# A nanobody against TusD, replacement by replacement

Target, the sulfur transfer complex subunit TusD from Pasteurellaceae: MRYVLQVTQPLYGGQGSALALQLAQTLLKCGHQLDQVFFYREGVYHGNAYTYPASDEPNLLLQWQAFARQYQVRLNLCVAAAQRRGVVSAQSAVDGMQDNLAAGFEIAGLGEFTRAVLDADRLISI

Starting binder, a nanobody (VHH): QVQLVETGGGLVQPGGSLRLSCTASGFTFSSKPMTWYRQAPGKQRELVAVISSSDGKTNYTDSVRGRFTISRDNTKNMVYLQMNSLKPEDTAVYYCNVTLDESWGQGTQVTVSS

Structure prediction before any mutation:
């Protein structure tokens, strides 16, 4: 089956990111397709290159990046949600801001997400 | 400028039904997909349902699949959400949307309580 995964929970501060990553990996290992992972609201912090785990936390950013590279899955940040939370690409940066978008992530709009959801068999939101 | 007006919310018992309506203006309604979102107290706004502009294709988040039905009427610039078999966890403010994050109406409150 073809899935779209929406993630609204942040990279750190809870279990949501780790659970979302495990679900994404399991879907692909079970032979399903994952069109994209769409990060919305606080989930856009996944794409902030200026993050670092606490000493007792795994480096989830590196794990997400490795996942996307291994399975060729798009990791999309909602453009408006990312801008409101200070995550910008070279194209979306404004006065004095520098690109801090982590490798493997892309900026995308709700329109692209909506189209992907319409074409998918299942939508999962975490 | 985009305006979205949600109506039809209210208080209902578990197992009950409600039909939400959204009147849209300020854009070419028939050419745009439409969505419903909801935000429960203390939670983030989440996607509930989506409907295409062209072929009537729909999709739903798993928690409402089989219970909720999104529809549209392009002659009236309206989007609907038929909500059946309502549960307390469906309690939220419901919003329709046509654009990125910045164009939201006031929403309509749905409360499911015994």
């Amino acid at each position: 089956m073809r899935y779209v995964l929406q993630v609204t929970q942040p990279l750190y501060g809870g279990q949501g990111s780790a659970l979302a990553l495990q679900l994404a990996q399991t879907l692909l290992k079970c032979g399903h397709q994952l069109d994209q992972v769409f990060f919305y609201r606080e989930g856009v912090y996944h794409g902030n290159a200026y993050t670092y785990p606490a000493s007792d936390e795994p480096n989830l950013l590196l794990q997400w990046q490795a996942f996307a590279r291994q399975y060729q899955v798009r990791l999309n940040l909602c453009v408006a949600a990312a801008q409101r939370r200070g995550v910008v690409s070279a194209q979306s940066a404004v006065d004095g801001m520098q690109d801090n978008l982590a490798a493997g992530f892309e900026i995308a709009g709700l329109g692209e997400f909506t189209r992907a959801v319409l074409d998918a068999d299942r939508l999962i939101s975490i | 400028q985009v305006q979205l007006v949600e109506t039809g919310g209210g208080l209902v018992q578990p197992g009950g039904s409600l039909r939400l309506s959204c009147t849209a203006s300020g854009f070419t309604f028939s050419s745009k997909p439409m969505t419903w979102y909801r935000q429960a107290p203390g939670k983030q706004r989440e996607l509930v349902a989506v409907i295409s502009s062209s072929d009537g294709k729909t999709n739903y988040t798993d928690s409402v699949r089989g219970r909720f039905t999104i529809s549209r009427d392009n002659t009236k610039n309206m989007v609907y959400l038929q909500m059946n078999s309502l549960k307390p966890e469906d309690t939220a403010v419901y919003y329709c949307n046509v654009t990125l994050d910045e164009s939201w109406g006031q929403g309509t409150q749905v409360t499911v309580s015994s």

The site centres on a target helix bearing Leu110, Gly111, Thr114, Arg115, Val117, Leu118 and Asp119. A loop leads on to a strand with Arg122 and Leu123, and Tyr40, Arg41 and Ala80 lie nearby.

Every structure and outcome described here is computed, not measured. Numbering is sequential along each chain and follows no antibody scheme. Each trial is compared with the baseline, the best design so far. The first baseline is the starting nanobody, which has no reliable predicted pose.

## Trial 1

Tyrosine in place of Asn59, in CDR2, is predicted to bind worse. Neither version settles convincingly on the target, so contacts cannot explain the difference.

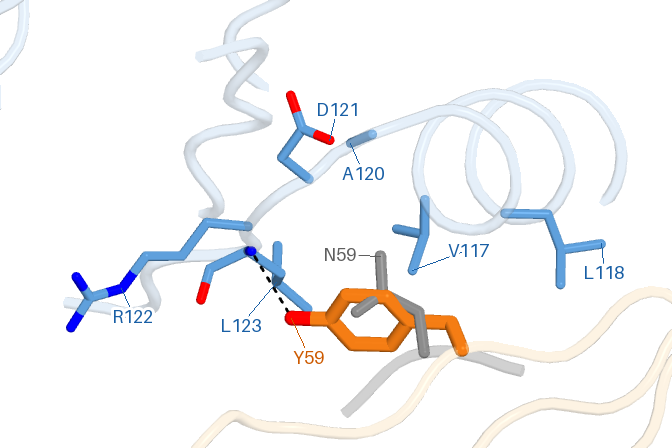
Tyrosine in place of Asn59 near target Val117, Arg122 and Leu123, with the old side chain gray, the new one orange and target residues blue. Each close-up shows one of several predicted models, with close polar atoms joined by dashes; the description keeps to bonds found in a majority of the models.

## Trial 2

Serine in place of Thr99, in CDR3, outperforms the baseline in silico and is kept. A defined pose emerges, with Ser99 resting against target Thr114 and making a main-chain hydrogen bond to the backbone of target Gly111. Shedding threonine's methyl group may allow this close approach to the helix.

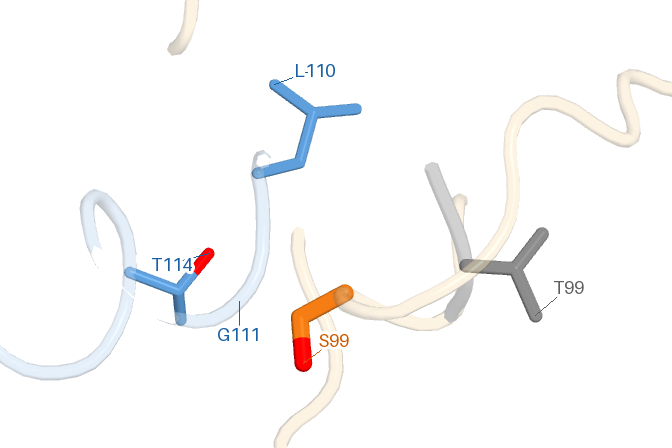
Serine in place of Thr99 near target Leu110, Gly111 and Thr114, with the old binder laid onto the new pose.

## Trial 3

With aspartate in place of Pro33, in CDR1, predicted affinity is higher, and the replacement is carried forward. Proline lay against target Leu118. Aspartate preserves that contact and adds a salt bridge to target Arg115, a likely source of the gain. In the framework, binder Leu47 now meets target Val117 and Leu123, and binder Arg65 hydrogen-bonds to the backbone of target Asp121.

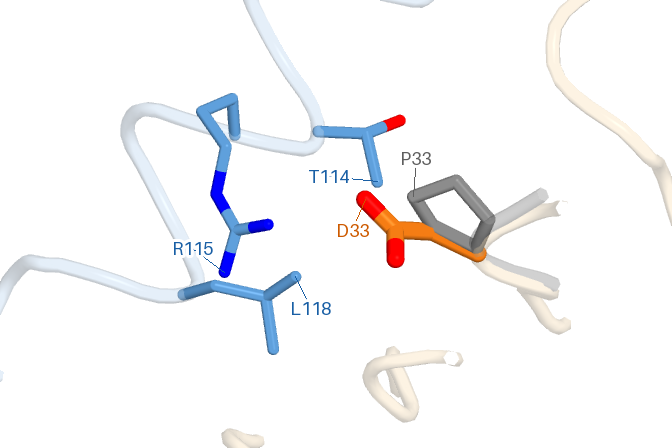
Aspartate in place of Pro33 near target Thr114, Arg115 and Leu118.

## Trial 4

Aspartate in place of Asn97 and leucine in place of Ser99, both in CDR3, are together predicted to bind far worse. In the baseline, Asn97 grazes target Leu110, while Ser99 lies against it and hydrogen-bonds to target Thr114. The variant has no dependable pose. Either a charge beside a hydrophobic residue or added bulk against the helix could be responsible.

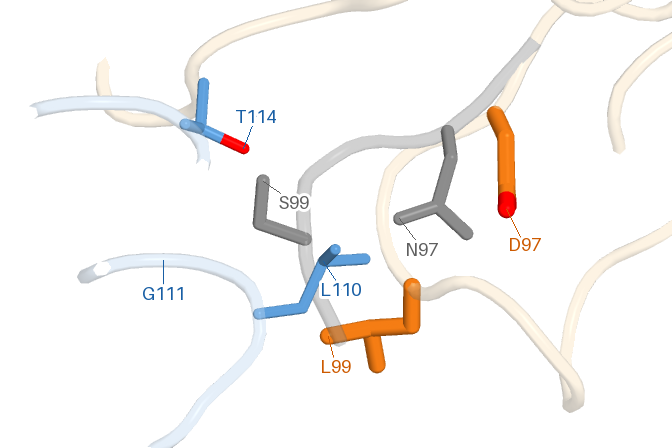
Aspartate in place of Asn97 and leucine in place of Ser99, near target Leu110, Gly111 and Thr114.

## Trial 5

With isoleucine in place of Thr35 (CDR1) and alanine in place of Ser52 (CDR2), predicted binding is sharply reduced. Thr35 sat against target Thr114 and Ser52 against target Leu118, but the variant cannot be placed with confidence. Both replacements remove a hydroxyl and isoleucine adds bulk, though their effects cannot be separated.

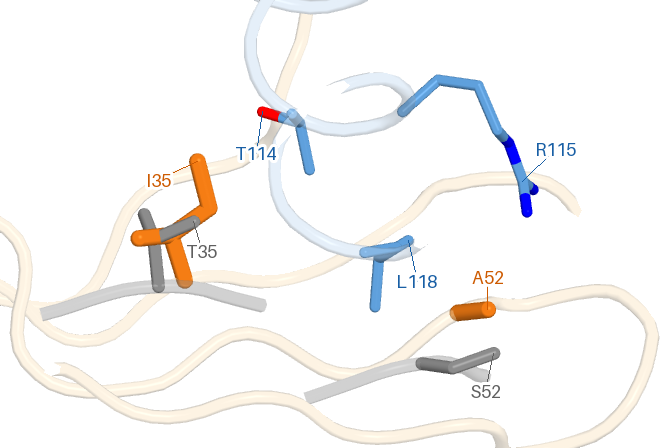
Isoleucine in place of Thr35 and alanine in place of Ser52, near target Thr114, Arg115 and Leu118.

## Trial 6

Proline in place of Val50 and glycine in place of Ser52, both in CDR2, are predicted to bind better, and the pair enters the baseline. Pro50 retains valine's contacts with target Val117 and Leu118 but not Thr114. Gly52 only brushes target Arg115 and Leu118, the latter a residue that serine leaned on.

The gains come further along the loop. Binder Asp55 forms a salt bridge with target Arg115, although it also nears the like-charged target Asp119, and binder Lys57 settles against target Leu118. Binder Arg45 escapes the positive charge of target Arg41, while binder Tyr37 and Leu47 give up contacts with target Tyr40 and Gln6 respectively. The two replacements may jointly reseat CDR2.

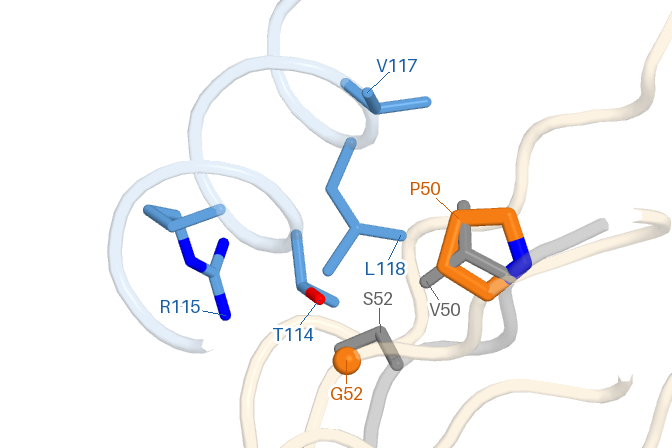
Proline in place of Val50 and glycine in place of Ser52, near target Thr114, Arg115, Val117 and Leu118.

## Trial 7

Predicted binding is improved by proline in place of Thr35 (CDR1) together with tyrosine in place of Asn59 (CDR2), and both are kept. Pro35 fits against target Thr114, which threonine by now only skimmed. Asn59 touched target Val117 and hydrogen-bonded to the backbones of Val117 and Ala120. The longer Tyr59 spreads over target Val117, Arg122 and Leu123 and hydrogen-bonds to the Leu123 backbone.

Binder Pro50 gains contact with target Thr114, and binder Glu102 with target Leu110. Binder Leu47 leaves target Phe113 and Leu123, and binder Gln44 loses a hydrogen bond to target Glu42. Tyr59 underperformed in silico in trial 1, so its value seems to depend on the residues around it.

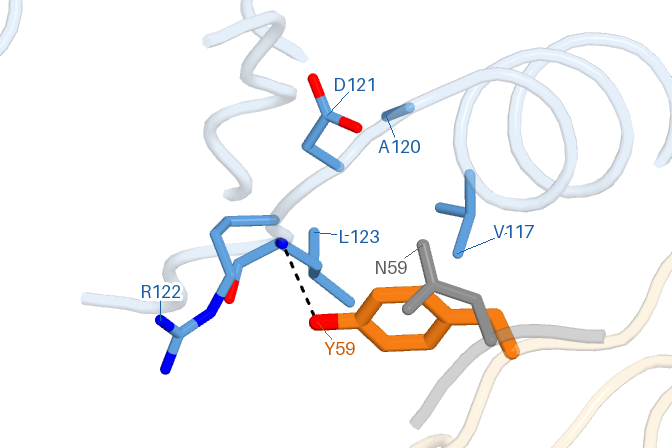
Tyrosine in place of Asn59 near target Val117, Ala120, Arg122 and Leu123.

## Trial 8

Glycine in place of Ser53, in CDR2, leaves predicted binding essentially unchanged, and serine stays. Either residue makes only glancing contact with target Arg115, so this side chain appears to contribute little.

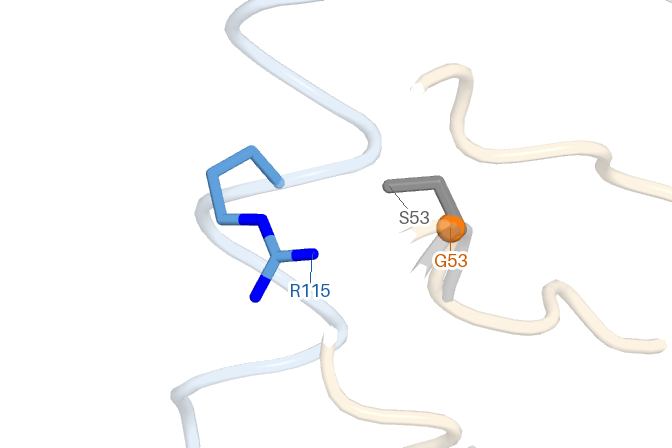
Glycine in place of Ser53 near target Arg115.

## Trial 9

Tyrosine in place of Asp33, in CDR1, underperforms badly in silico. Aspartate paired with target Arg115 and touched target Leu118, whereas the variant finds no reliable pose. A bulky, neutral ring cannot supply the salt bridge and may also crowd the helix.

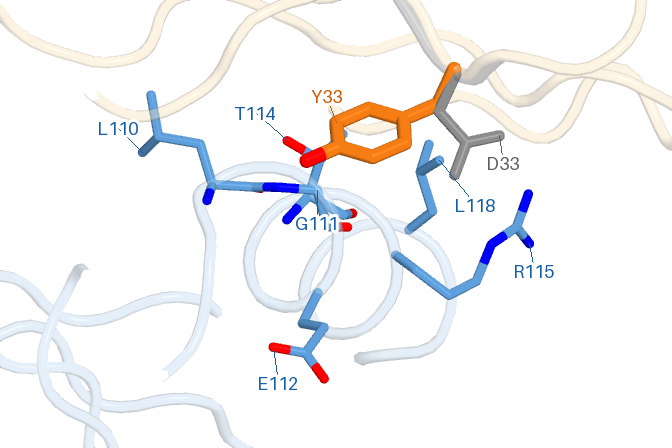
Tyrosine in place of Asp33 near target Thr114, Arg115 and Leu118, with the variant laid onto the earlier design's pose.

## Trial 10

Predicted affinity is lower with phenylalanine in place of Ser99, in CDR3. The main-chain hydrogen bond to target Gly111 disappears, and Phe99 scarcely reaches target Leu110. Binder Pro35 also parts from target Thr114, and binder Glu102 from target Leu110, suggesting that the ring holds the nanobody off the helix.

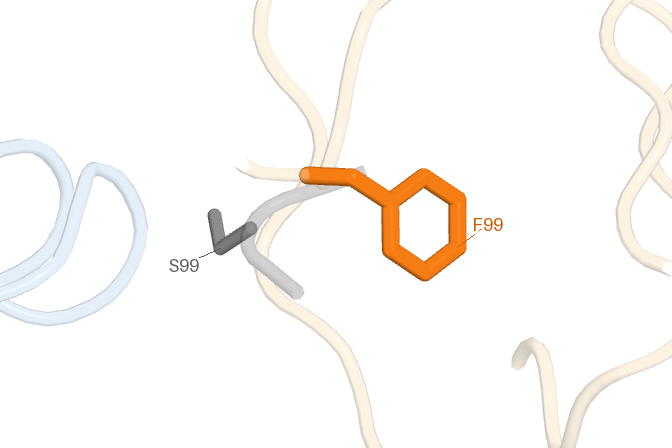
Phenylalanine in place of Ser99, with the old binder laid onto the new pose and no target residue close enough to be drawn.

## Trial 11

Leucine in place of Ser99, this time alone, is predicted to bind much worse. Leu99 presses against target Gly111, Thr114 and Arg115, but the main-chain hydrogen bond is lost and the pose shifts. Binder Tyr37 picks up target Leu110 and Thr114, and binder Gln44 moves from target Arg41 to Ala81. Binder Asp55 moves away from target Asp119 but forfeits its salt bridge with target Arg115. The new contacts apparently cannot make up for the close fit that serine allows.

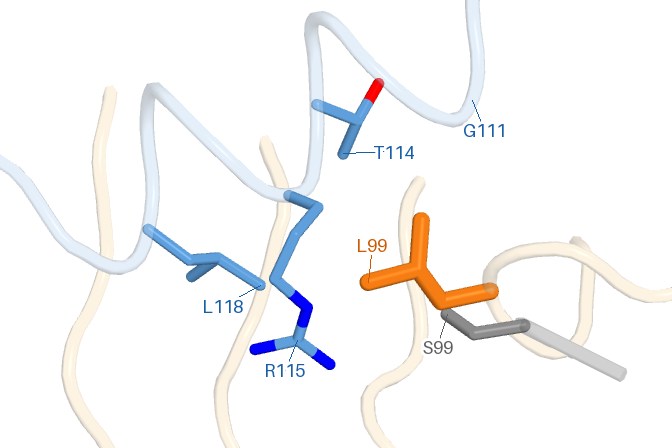
Leucine in place of Ser99 near target Gly111, Thr114 and Arg115, with the old binder laid onto the new pose.

## Trial 12

With lysine in place of Pro35 (CDR1) and histidine in place of Lys57 (CDR2), predicted affinity is far lower. Pro35 fitted against target Thr114. Lys57 lay on target Leu118 and formed a salt bridge with target Asp119, despite the nearby positive charge of target Arg115. No trustworthy pose remains. A long, charged side chain at 35 or the loss of lysine's reach and charge at 57 could account for this.

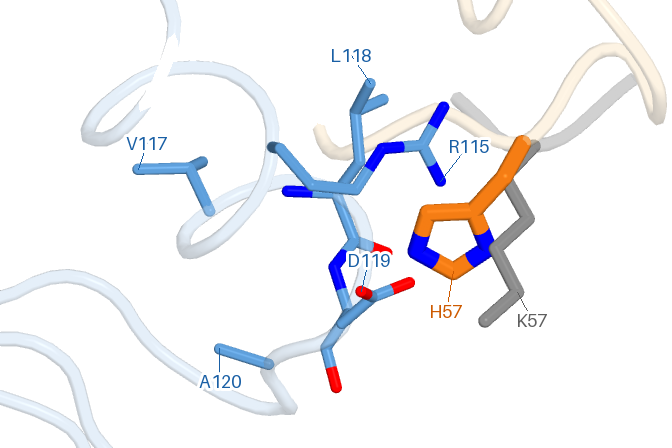
Histidine in place of Lys57 near target Arg115, Leu118 and Asp119, with the variant laid onto the earlier design's pose.

## Trial 13

Aspartate in place of Tyr59, in CDR2, leaves predicted binding greatly reduced. The short side chain still meets target Val117, but loses tyrosine's contacts with target Arg122 and Leu123, including the backbone hydrogen bond. Binder Pro50 slips off target Thr114, while binder Gln44 gains contact with target Thr8. In this pose, the patch appears to favor a long aromatic residue over a short acidic one.

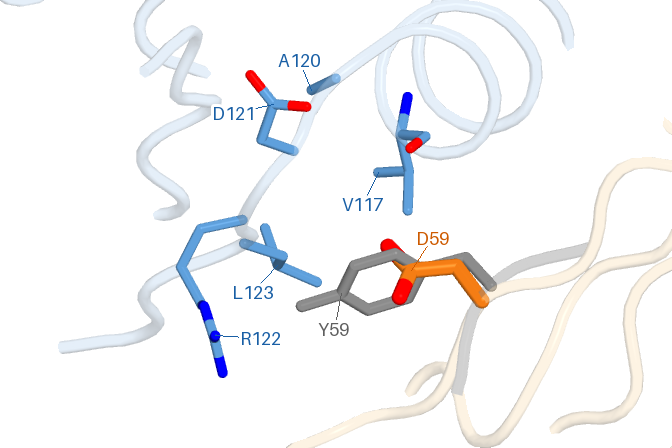
Aspartate in place of Tyr59 near target Val117, Arg122 and Leu123.

## Trial 14

Methionine in place of Gly52, in CDR2, is predicted to bind far worse. Glycine lay at the fringe of target Arg115 and Leu118, and with methionine the pose becomes uncertain. There may be too little room for a long side chain, or the loop may rely on glycine's backbone freedom.

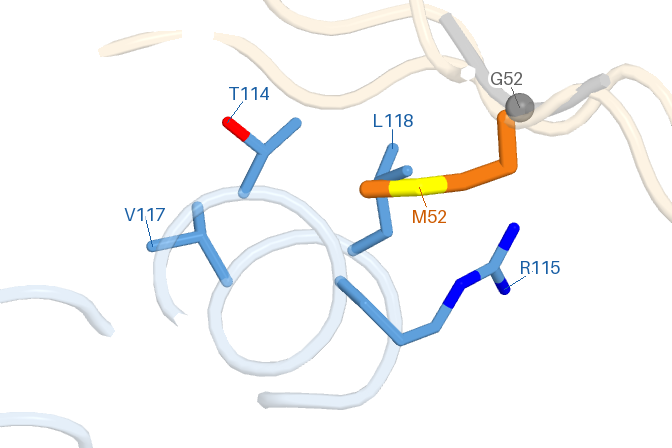
Methionine in place of Gly52 near target Arg115 and Leu118, with the variant laid onto the earlier design's pose.

## Trial 15

Leucine in place of Ile51, in CDR2, underperforms by a wide margin in silico. Isoleucine hardly touches target Leu118, so contacts do not explain why the variant lacks a credible pose. This position usually faces the nanobody's core, where altered branching might disturb the loop.

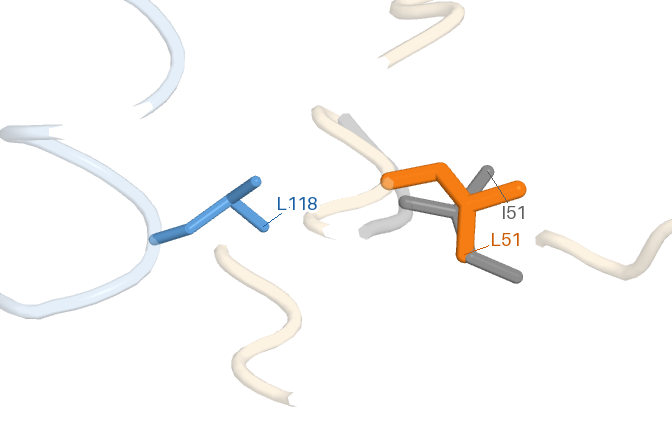
Leucine in place of Ile51 near target Leu118, with the variant laid onto the earlier design's pose.

## Trial 16

Aspartate in place of both Gly52 (CDR2) and Glu102 (CDR3) gives much lower predicted affinity. In the baseline, Gly52 skims target Arg115 and Leu118, while Glu102 hydrogen-bonds to target Tyr40 and lies against target Ala80 and Leu110. The variant has no settled pose. Aspartate may be too large at 52, too short at 102, or both.

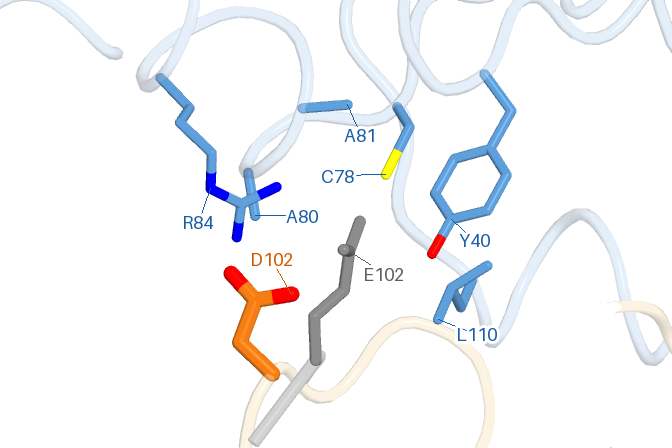
Aspartate in place of Glu102 near target Tyr40, Ala80 and Leu110, with the variant laid onto the earlier design's pose.

## Trial 17

With glutamate in place of Asp33 (CDR1) and serine in place of Asp101 (CDR3), predicted binding is strongly reduced. Asp33 engaged target Arg115 and Leu118, Asp101 had no steady partner, and the variant cannot be reliably positioned. Glutamate keeps the charge but may be too long for the salt bridge. An indirect effect of Ser101 on CDR3 is also possible.

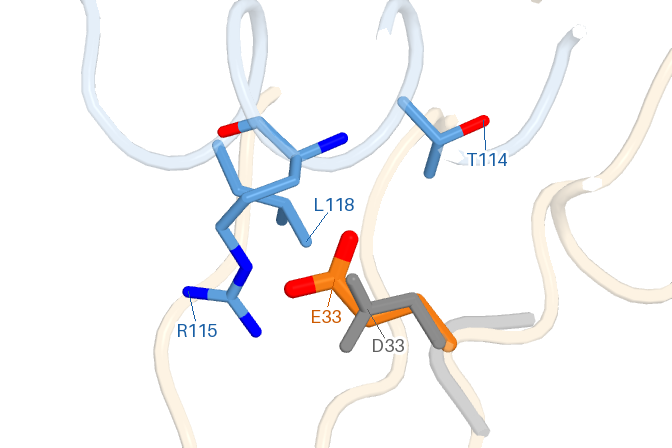
Glutamate in place of Asp33 near target Thr114, Arg115 and Leu118, with the variant laid onto the earlier design's pose.

## The resulting design

The best design overall is the baseline from trial 7: QVQLVETGGGLVQPGGSLRLSCTASGFTFSSKDMPWYRQAPGKQRELVAPIGSSDGKTYYTDSVRGRFTISRDNTKNMVYLQMNSLKPEDTAVYYCNVSLDESWGQGTQVTVSS

It differs from the start at Asp33, Pro35, Pro50, Gly52, Tyr59 and Ser99. It is predicted to bind far better, and its modelled interface is confident.

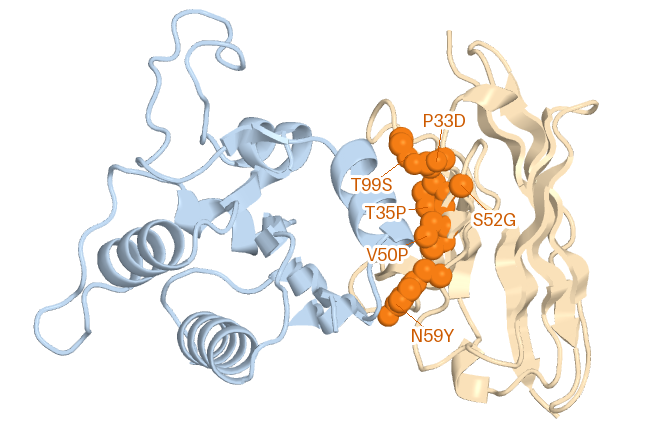
The final complex, with the target pale blue, the binder pale orange and side chains that differ from the start as orange spheres.

## What the target wants

The predictions favor compact binder residues along the target helix. Serine at 99 permits a main-chain hydrogen bond to target Gly111. Pro35 and Pro50 cover target Thr114, with Pro50 also on Leu118, and glycine suits position 52, although each of these three arrived as part of a pair.

Around that close fit, the predictions favor complementary charges: binder Asp33 and Asp55 for target Arg115, binder Lys57 for target Asp119, and framework Asp62 for target Arg122. At one edge, binder Tyr59 spans target Val117, Arg122 and Leu123, with binder Leu47 also on Val117. At the other, binder Glu102 reaches target Tyr40 and joins binder Trp104 against target Leu110.

The predictions argue against bulky side chains at binder positions 33, 52 and 99, aspartate at 59, and even the conservative change to leucine at 51.